Editing a minibinder against DinB

The target is the damage-inducible protein DinB from Mucilaginibacter.

Target sequence: MMKNYFIRLFNYDAHANRQMNGLIAQFGGLEKSRGWMAHLLAAQQIWLLRCKNLPAPGVPLWPDNSTEEMTGFITANHADWLSYLETLQPQNFDRVITYKTLKGDGFENTLSDILAHVINHGTHHRAQIGQHLKQAGATLPANDYILYVRDLEKTTS

Starting binder sequence: SVSGLSPEEKQRRLEELLRQRDEVERRINVLDAELSRIKERYAAVMARGGSPSSPEARRIMAEFRRVYARAERAMDELEEVYKKLFEEFAM

This is the structural model for those sequences.
Amino acid sequence: MMKNYFIRLFNYDAHANRQMNGLIAQFGGLEKSRGWMAHLLAAQQIWLLRCKNLPAPGVPLWPDNSTEEMTGFITANHADWLSYLETLQPQNFDRVITYKTLKGDGFENTLSDILAHVINHGTHHRAQIGQHLKQAGATLPANDYILYVRDLEKTTS
Amino acid sequence: SVSGLSPEEKQRRLEELLRQRDEVERRINVLDAELSRIKERYAAVMARGGSPSSPEARRIMAEFRRVYARAERAMDELEEVYKKLFEEFAM
Repeated sequence: MMKNYFIRLFNYDAHANRQMNGLIAQFGGLEKSRGWMAHLLAAQQIWLLRCKNLPAPGVPLWPDNSTEEMTGFITANHADWLSYLETLQPQNFDRVITYKTLKGDGFENTLSDILAHVINHGTHHRAQIGQHLKQAGATLPANDYILYVRDLEKTTS
Repeated sequence: SVSGLSPEEKQRRLEELLRQRDEVERRINVLDAELSRIKERYAAVMARGGSPSSPEARRIMAEFRRVYARAERAMDELEEVYKKLFEEFAM
């Protein structure tokens, strides 16, 4: 139950990131819009490594990625998260993940809370990106999660 | 780094970063509202048959550029606060 639900959330996340990255490319956006998208994707990579109990890479939190590079990272992050989720058993969602911040301080959270945080973190920063794209003249698509779900239901009817 | 701080000191550090985030976000919201108002004024000039090269349109665009530059500097500040939140508190 939780596995399939989080797979749907990560499918939504990739869909929404592709939409936003496309708008960044089309409108030239503020350079900051590109930077916030790059941060969103870097944070996803770091969180996945934490879930796997692997060392964080020494990558910048605001890498200077082109929109072309970010298209690739959206796809790779999505595939990597789905692959990780597919390995999980139902009881794994309640397990506690112990991790360190980039400054070395320890924290712990359940896996389900971390997964929700990754999704919420993406939604938060996409909203920031959207506001700046509107200043550049973009008309933002409706990207609410519930609309994404309604579109999936159309394909089943 | 907050690694050598007591729990109370860590909490104070987090609260300080969150205050900084809130303050910078408020300033960005004000600047965004101002940019929207400036764009409305520009659109009104164009709707009256004004030219982008007219003195009125050029003055409005100069104002837009000044406010936009302030918004970009505020975004730099916000980036720094979010970097610290992520690095120190995994946020």

All structures and binding changes here are computed predictions, and none is confirmed by measurement.

The starting binder is the first template, the design an edit is made on and compared with. Its Glu87 rests against the target's Leu61 and Lys103 and forms backbone hydrogen bonds with Thr101, Leu102 and Lys103. Is the p.Glu87Arg design predicted to bind more strongly, more weakly or the same?

More weakly, so the template stays. Arg87 keeps these contacts and also leans on the target's Leu102. The contacts do not explain the loss, though a positive charge near the target's Lys103 may be unwelcome.

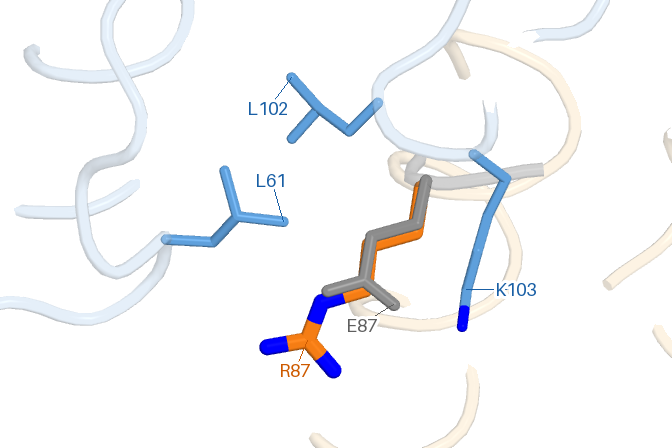
The p.Glu87Arg edit, with the old side chain in gray, the new one in orange, and target residues Leu61, Leu102 and Lys103 in blue. Here and below, any dashes link polar atoms that lie close in one sampled model; the text goes by what most predictions agree on, which may be fewer bonds.

The binder's Tyr82 sits among the target's Trp36, Trp62, His124 and His125, hydrogen bonding to His124. Can the p.Tyr82Asn design out-bind the template in the prediction?

No, it falls short and is dropped. Asn82 touches the target's His125 and hydrogen bonds to Gln128, but leaves the other rings. A small amide probably cannot fill this aromatic hollow.

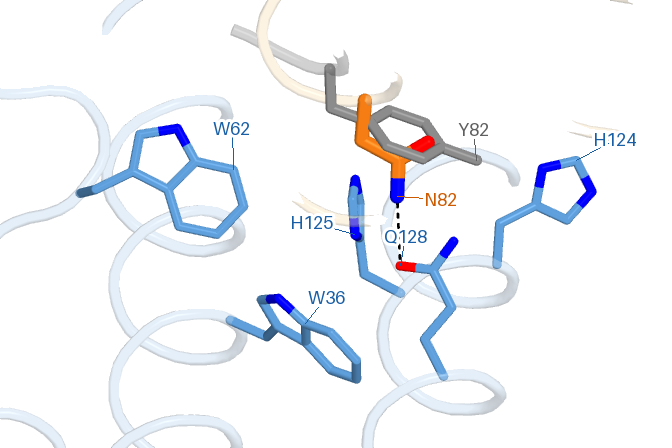
The p.Tyr82Asn edit with target residues Trp36, Trp62, His124, His125 and Gln128.

Ala90, in the binder's tail, nestles against the target's Trp47 and Tyr99. Which predicted tag fits p.Ala90Gly: better, worse or tie?

Worse, by a wide margin, so alanine stays. Gly90 only grazes the target's Trp47, Arg50 and Thr101, and the binder's Glu87 loses its backbone bond to the target's Leu102. Removing the methyl likely costs a snug fit and loosens the tail.

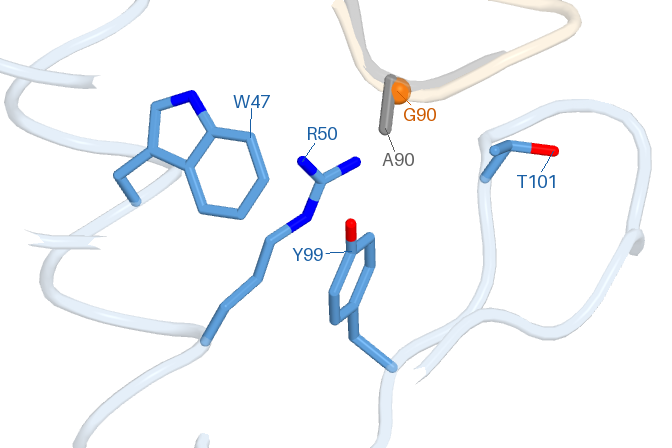
The p.Ala90Gly edit with target residues Trp47, Arg50, Tyr99 and Thr101.

True or false: p.Ala90Gln, replacing that same alanine beside the target's Trp47 and Tyr99, is predicted to favor binding relative to the template?

False; it is predicted to disfavor binding greatly and is dropped. The prediction cannot place this design reliably, so its contacts are unknown. A long polar side chain may not fit a spot that suits a methyl.

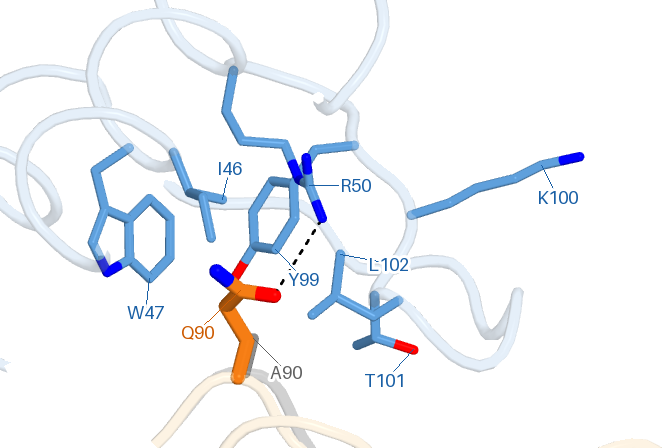
The p.Ala90Gln edit with target residues including Trp47, Arg50, Tyr99 and Thr101.

Phe86, on the binder's second helix, lies against the target's His39, Ala43, Ile46, Leu61 and Leu102. How is p.Phe86Met expected to fare beside the template?

It fares worse and is set aside. Met86 still meets the target's Ala43, Ile46 and Leu61 but loses His39 and Leu102. This largely nonpolar pocket seems to prefer a plain, flat ring.

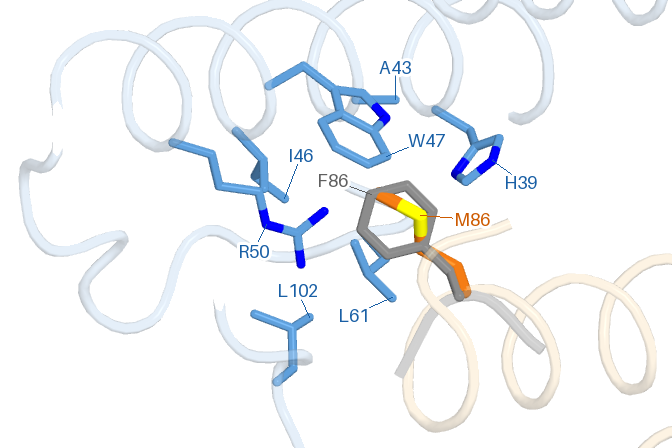
The p.Phe86Met edit with target residues including His39, Ala43, Ile46, Leu61 and Leu102.

Earlier on that helix, the binder's Tyr68 only brushes the target's Leu30. Where does the prediction sort p.Tyr68Phe: stronger binder, weaker binder or no change?

Stronger binder, and this design becomes the template. Phe68 settles against the target's His132 and Gln135, although the binder's Met75 leaves the target's Trp36. Without a hydroxyl to satisfy, the ring may lie more easily on the target's helix.

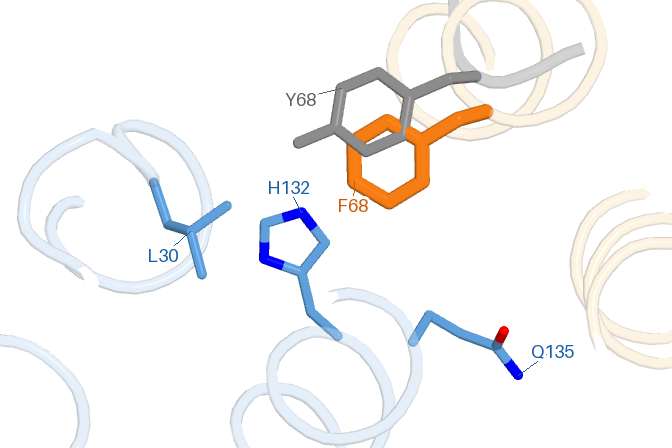
The p.Tyr68Phe edit with target residues Leu30, His132 and Gln135.

One turn along, the binder's Ala71 makes no lasting contact with the target. Is the p.Ala71Phe design expected to out-bind the template?

Yes, and it becomes the template, carrying p.Tyr68Phe along. Phe71 covers the target's Gln131, His132 and Gln135, and the binder's Asp32 gains a hydrogen bond to that same Gln135. The ring probably spans a gap that alanine leaves open.

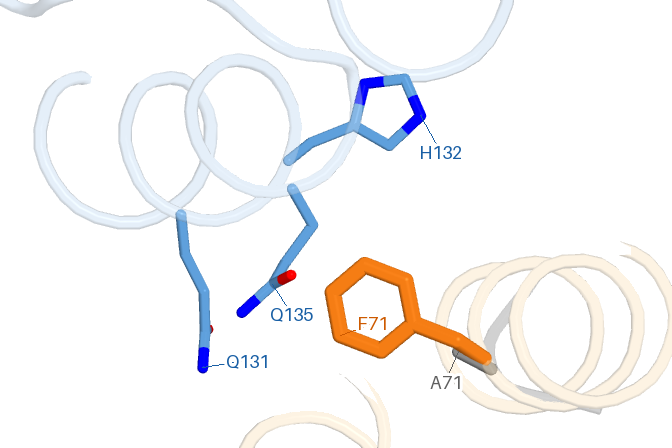
The p.Ala71Phe edit with target residues Gln131, His132 and Gln135.

The p.Phe86Tyr edit adds a hydroxyl to the binder ring held by the target's His39, Ala43, Ile46, Leu61 and Leu102. Is the predicted result better, worse or a tie?

Much worse, so phenylalanine stays. Tyr86 hydrogen bonds to the target's His121 and His125 but leaves Ala43, Ile46 and Leu102. The binder's Glu87 also loses backbone bonds to the target's Thr101 and Leu102. The hydroxyl appears to draw the ring out of its pocket, at a cost the new bonds do not repay.

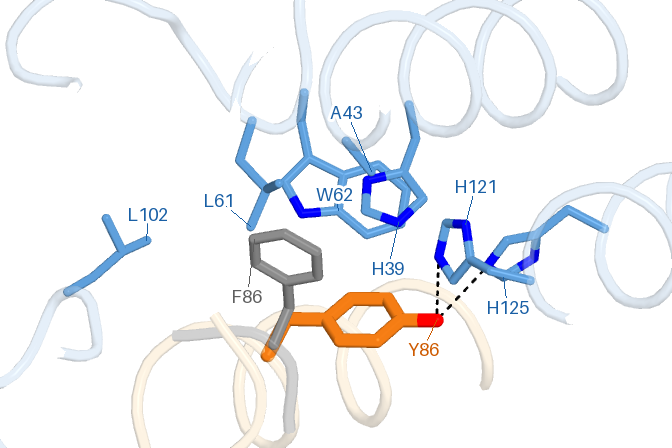
The p.Phe86Tyr edit with target residues including Ala43, Leu61, Leu102, His121 and His125.

The binder's Glu72 lies against the target's Lys32 and hydrogen bonds to His132. True or false: p.Glu72Arg is expected to improve on the template's binding?

False; predicted binding is far weaker, and the edit is dropped. Arg72 merely skims the target's His132, while the binder's Glu79 picks up a salt bridge to the target's Lys32. The reversed charge is likely repelled by that lysine.

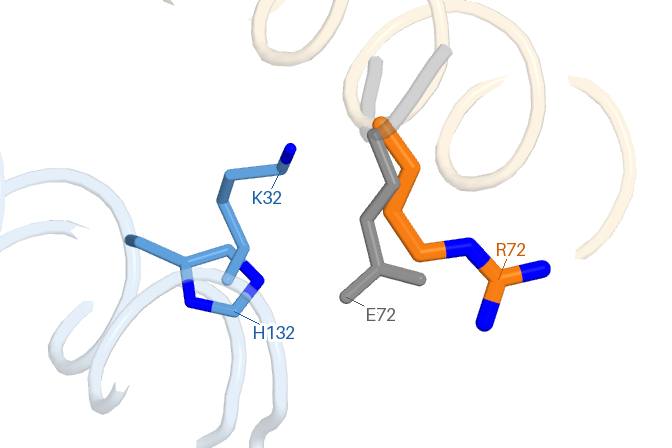
The p.Glu72Arg edit with target residues Lys32 and His132.

On the binder's first helix, Leu35 leans on the target's Gln135. How does p.Leu35Thr fare against the template in the prediction?

It fares worse, so leucine stays. Thr35 trades the packing for a hydrogen bond to the same glutamine. A longer nonpolar side chain may cover it better, and threonine also tends to suit helices poorly.

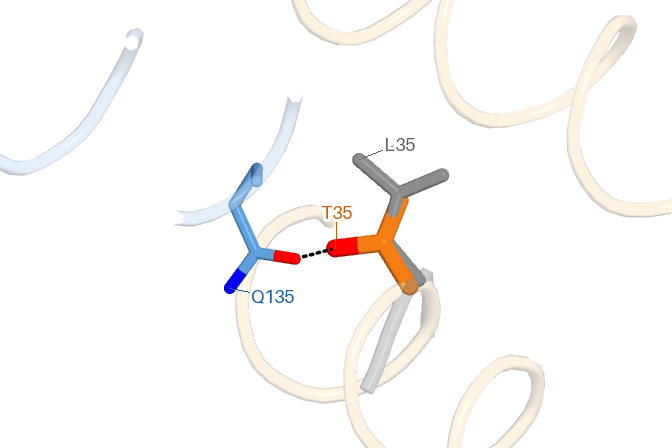
The p.Leu35Thr edit with target residue Gln135.

The binder's Lys39 hydrogen bonds to the target's Gln135 and the backbone of Lys134. Does p.Lys39Ser leave predicted binding stronger, weaker or unchanged?

About unchanged, and the template stands. Ser39 has no persistent contact with the target. The lysine's bonds probably add little, perhaps because water competes for them.

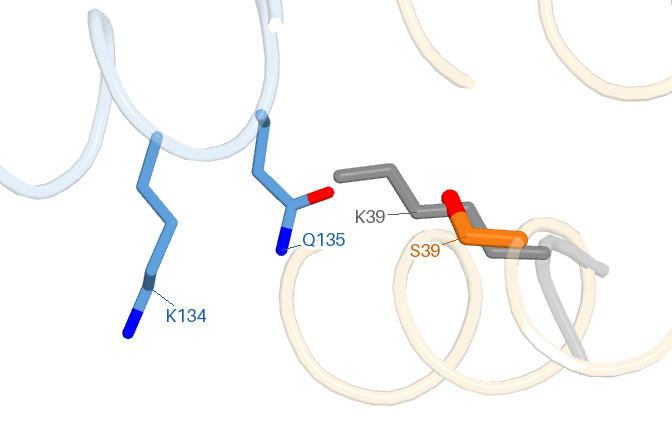
The p.Lys39Ser edit with target residues Lys134 and Gln135.

Asp76, on the binder's second helix, touches the target's Lys32 and forms a salt bridge with it. Can the modelled p.Asp76Glu design out-bind the template?

No, it roughly ties and is not carried forward. Glu76 loses the packing but keeps the salt bridge, suggesting that charge matters more than length here.

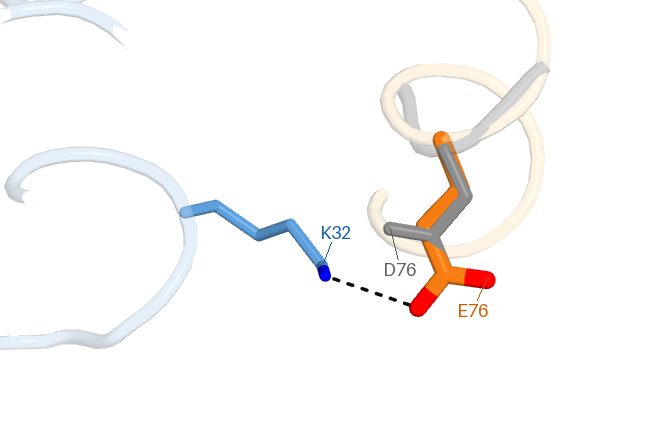
The p.Asp76Glu edit with target residue Lys32.

The p.Leu35Met edit replaces the binder leucine that rests on the target's Gln135. Does the prediction tag it better, worse or tie?

Tie, so the template is kept. Met35 rests on the same glutamine. Unlike threonine, methionine seems long and nonpolar enough to stand in for leucine.

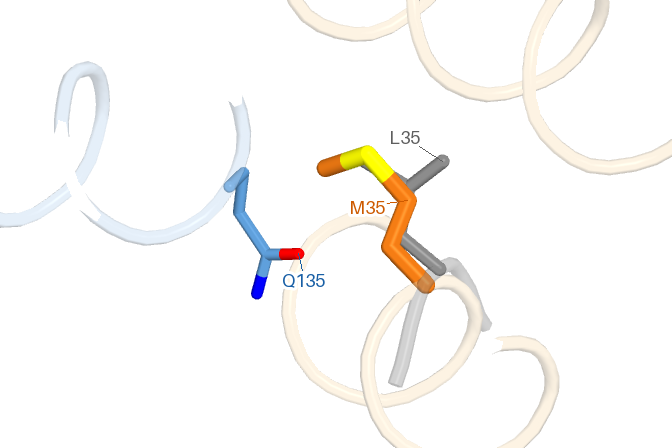
The p.Leu35Met edit with target residue Gln135.

The binder's Leu78 sits against the target's Trp36. True or false: relative to the template, p.Leu78Asp is predicted to favor binding?

False; predicted binding is essentially unaffected, and leucine stays. Asp78 gives up the tryptophan and hydrogen bonds to the target's Gln128. The new polar contact may offset the lost packing.

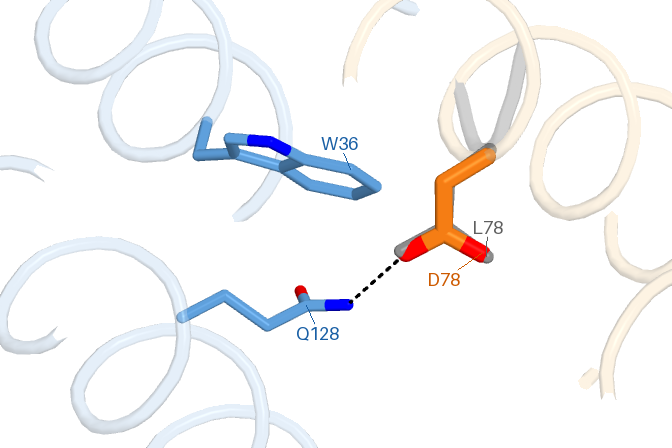
The p.Leu78Asp edit with target residues Trp36 and Gln128.

The p.Lys39Arg edit keeps the charge of the binder lysine that hydrogen bonds to the target's Lys134 backbone and Gln135. How is this design expected to fare beside the template?

About equally, and it is not adopted. Arg39 makes only glancing contact with the target's Lys134, Gln135 and Gly137. As with serine, the lost hydrogen bonds appear dispensable.

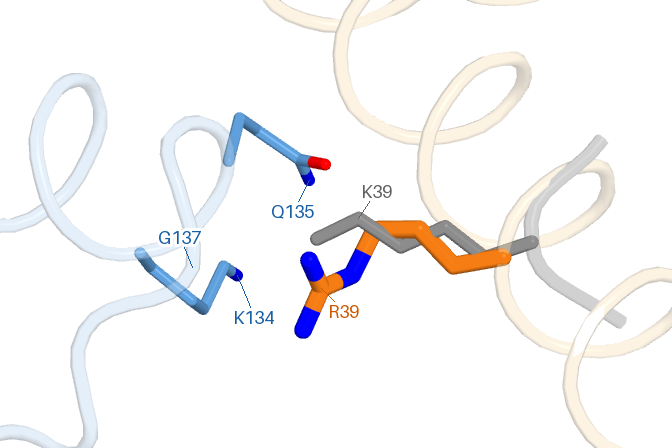
The p.Lys39Arg edit with target residues Lys134, Gln135 and Gly137.

The best design overall carries p.Tyr68Phe and p.Ala71Phe. It is predicted to bind far better than the starting binder, with a confidently modelled interface.

Final binder sequence: SVSGLSPEEKQRRLEELLRQRDEVERRINVLDAELSRIKERYAAVMARGGSPSSPEARRIMAEFRRVFARFERAMDELEEVYKKLFEEFAM

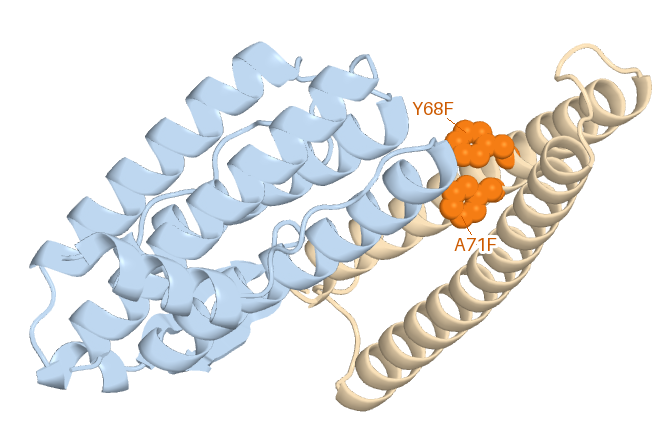
The final complex, with the target in pale blue, the binder in pale orange, and the side chains from p.Tyr68Phe and p.Ala71Phe as orange spheres.

What does this target want from a binder? The predictions favor an interface carried mainly by the binder's second helix and tail. Phe68 and Phe71 cover the target's helix around Gln135, Tyr82 sits among the target's tryptophans and histidines, Phe86 fills the pocket by the target's Ile46 and Leu61, and a small Ala90 meets the target's Trp47 and Tyr99. They also favor glutamate over arginine at binder positions 72 and 87, both near target lysines, and a long nonpolar side chain at 35. Binder position 76 accepts either acid, 78 accepts leucine or aspartate, and 39 tolerates lysine, serine or arginine.

The predictions argue against shrinking the binder's Tyr82 to asparagine, replacing Phe86 with methionine, or changing Ala90 to glycine or glutamine. They also warn against trading close packing for hydrogen bonds at binder positions 35 and 86.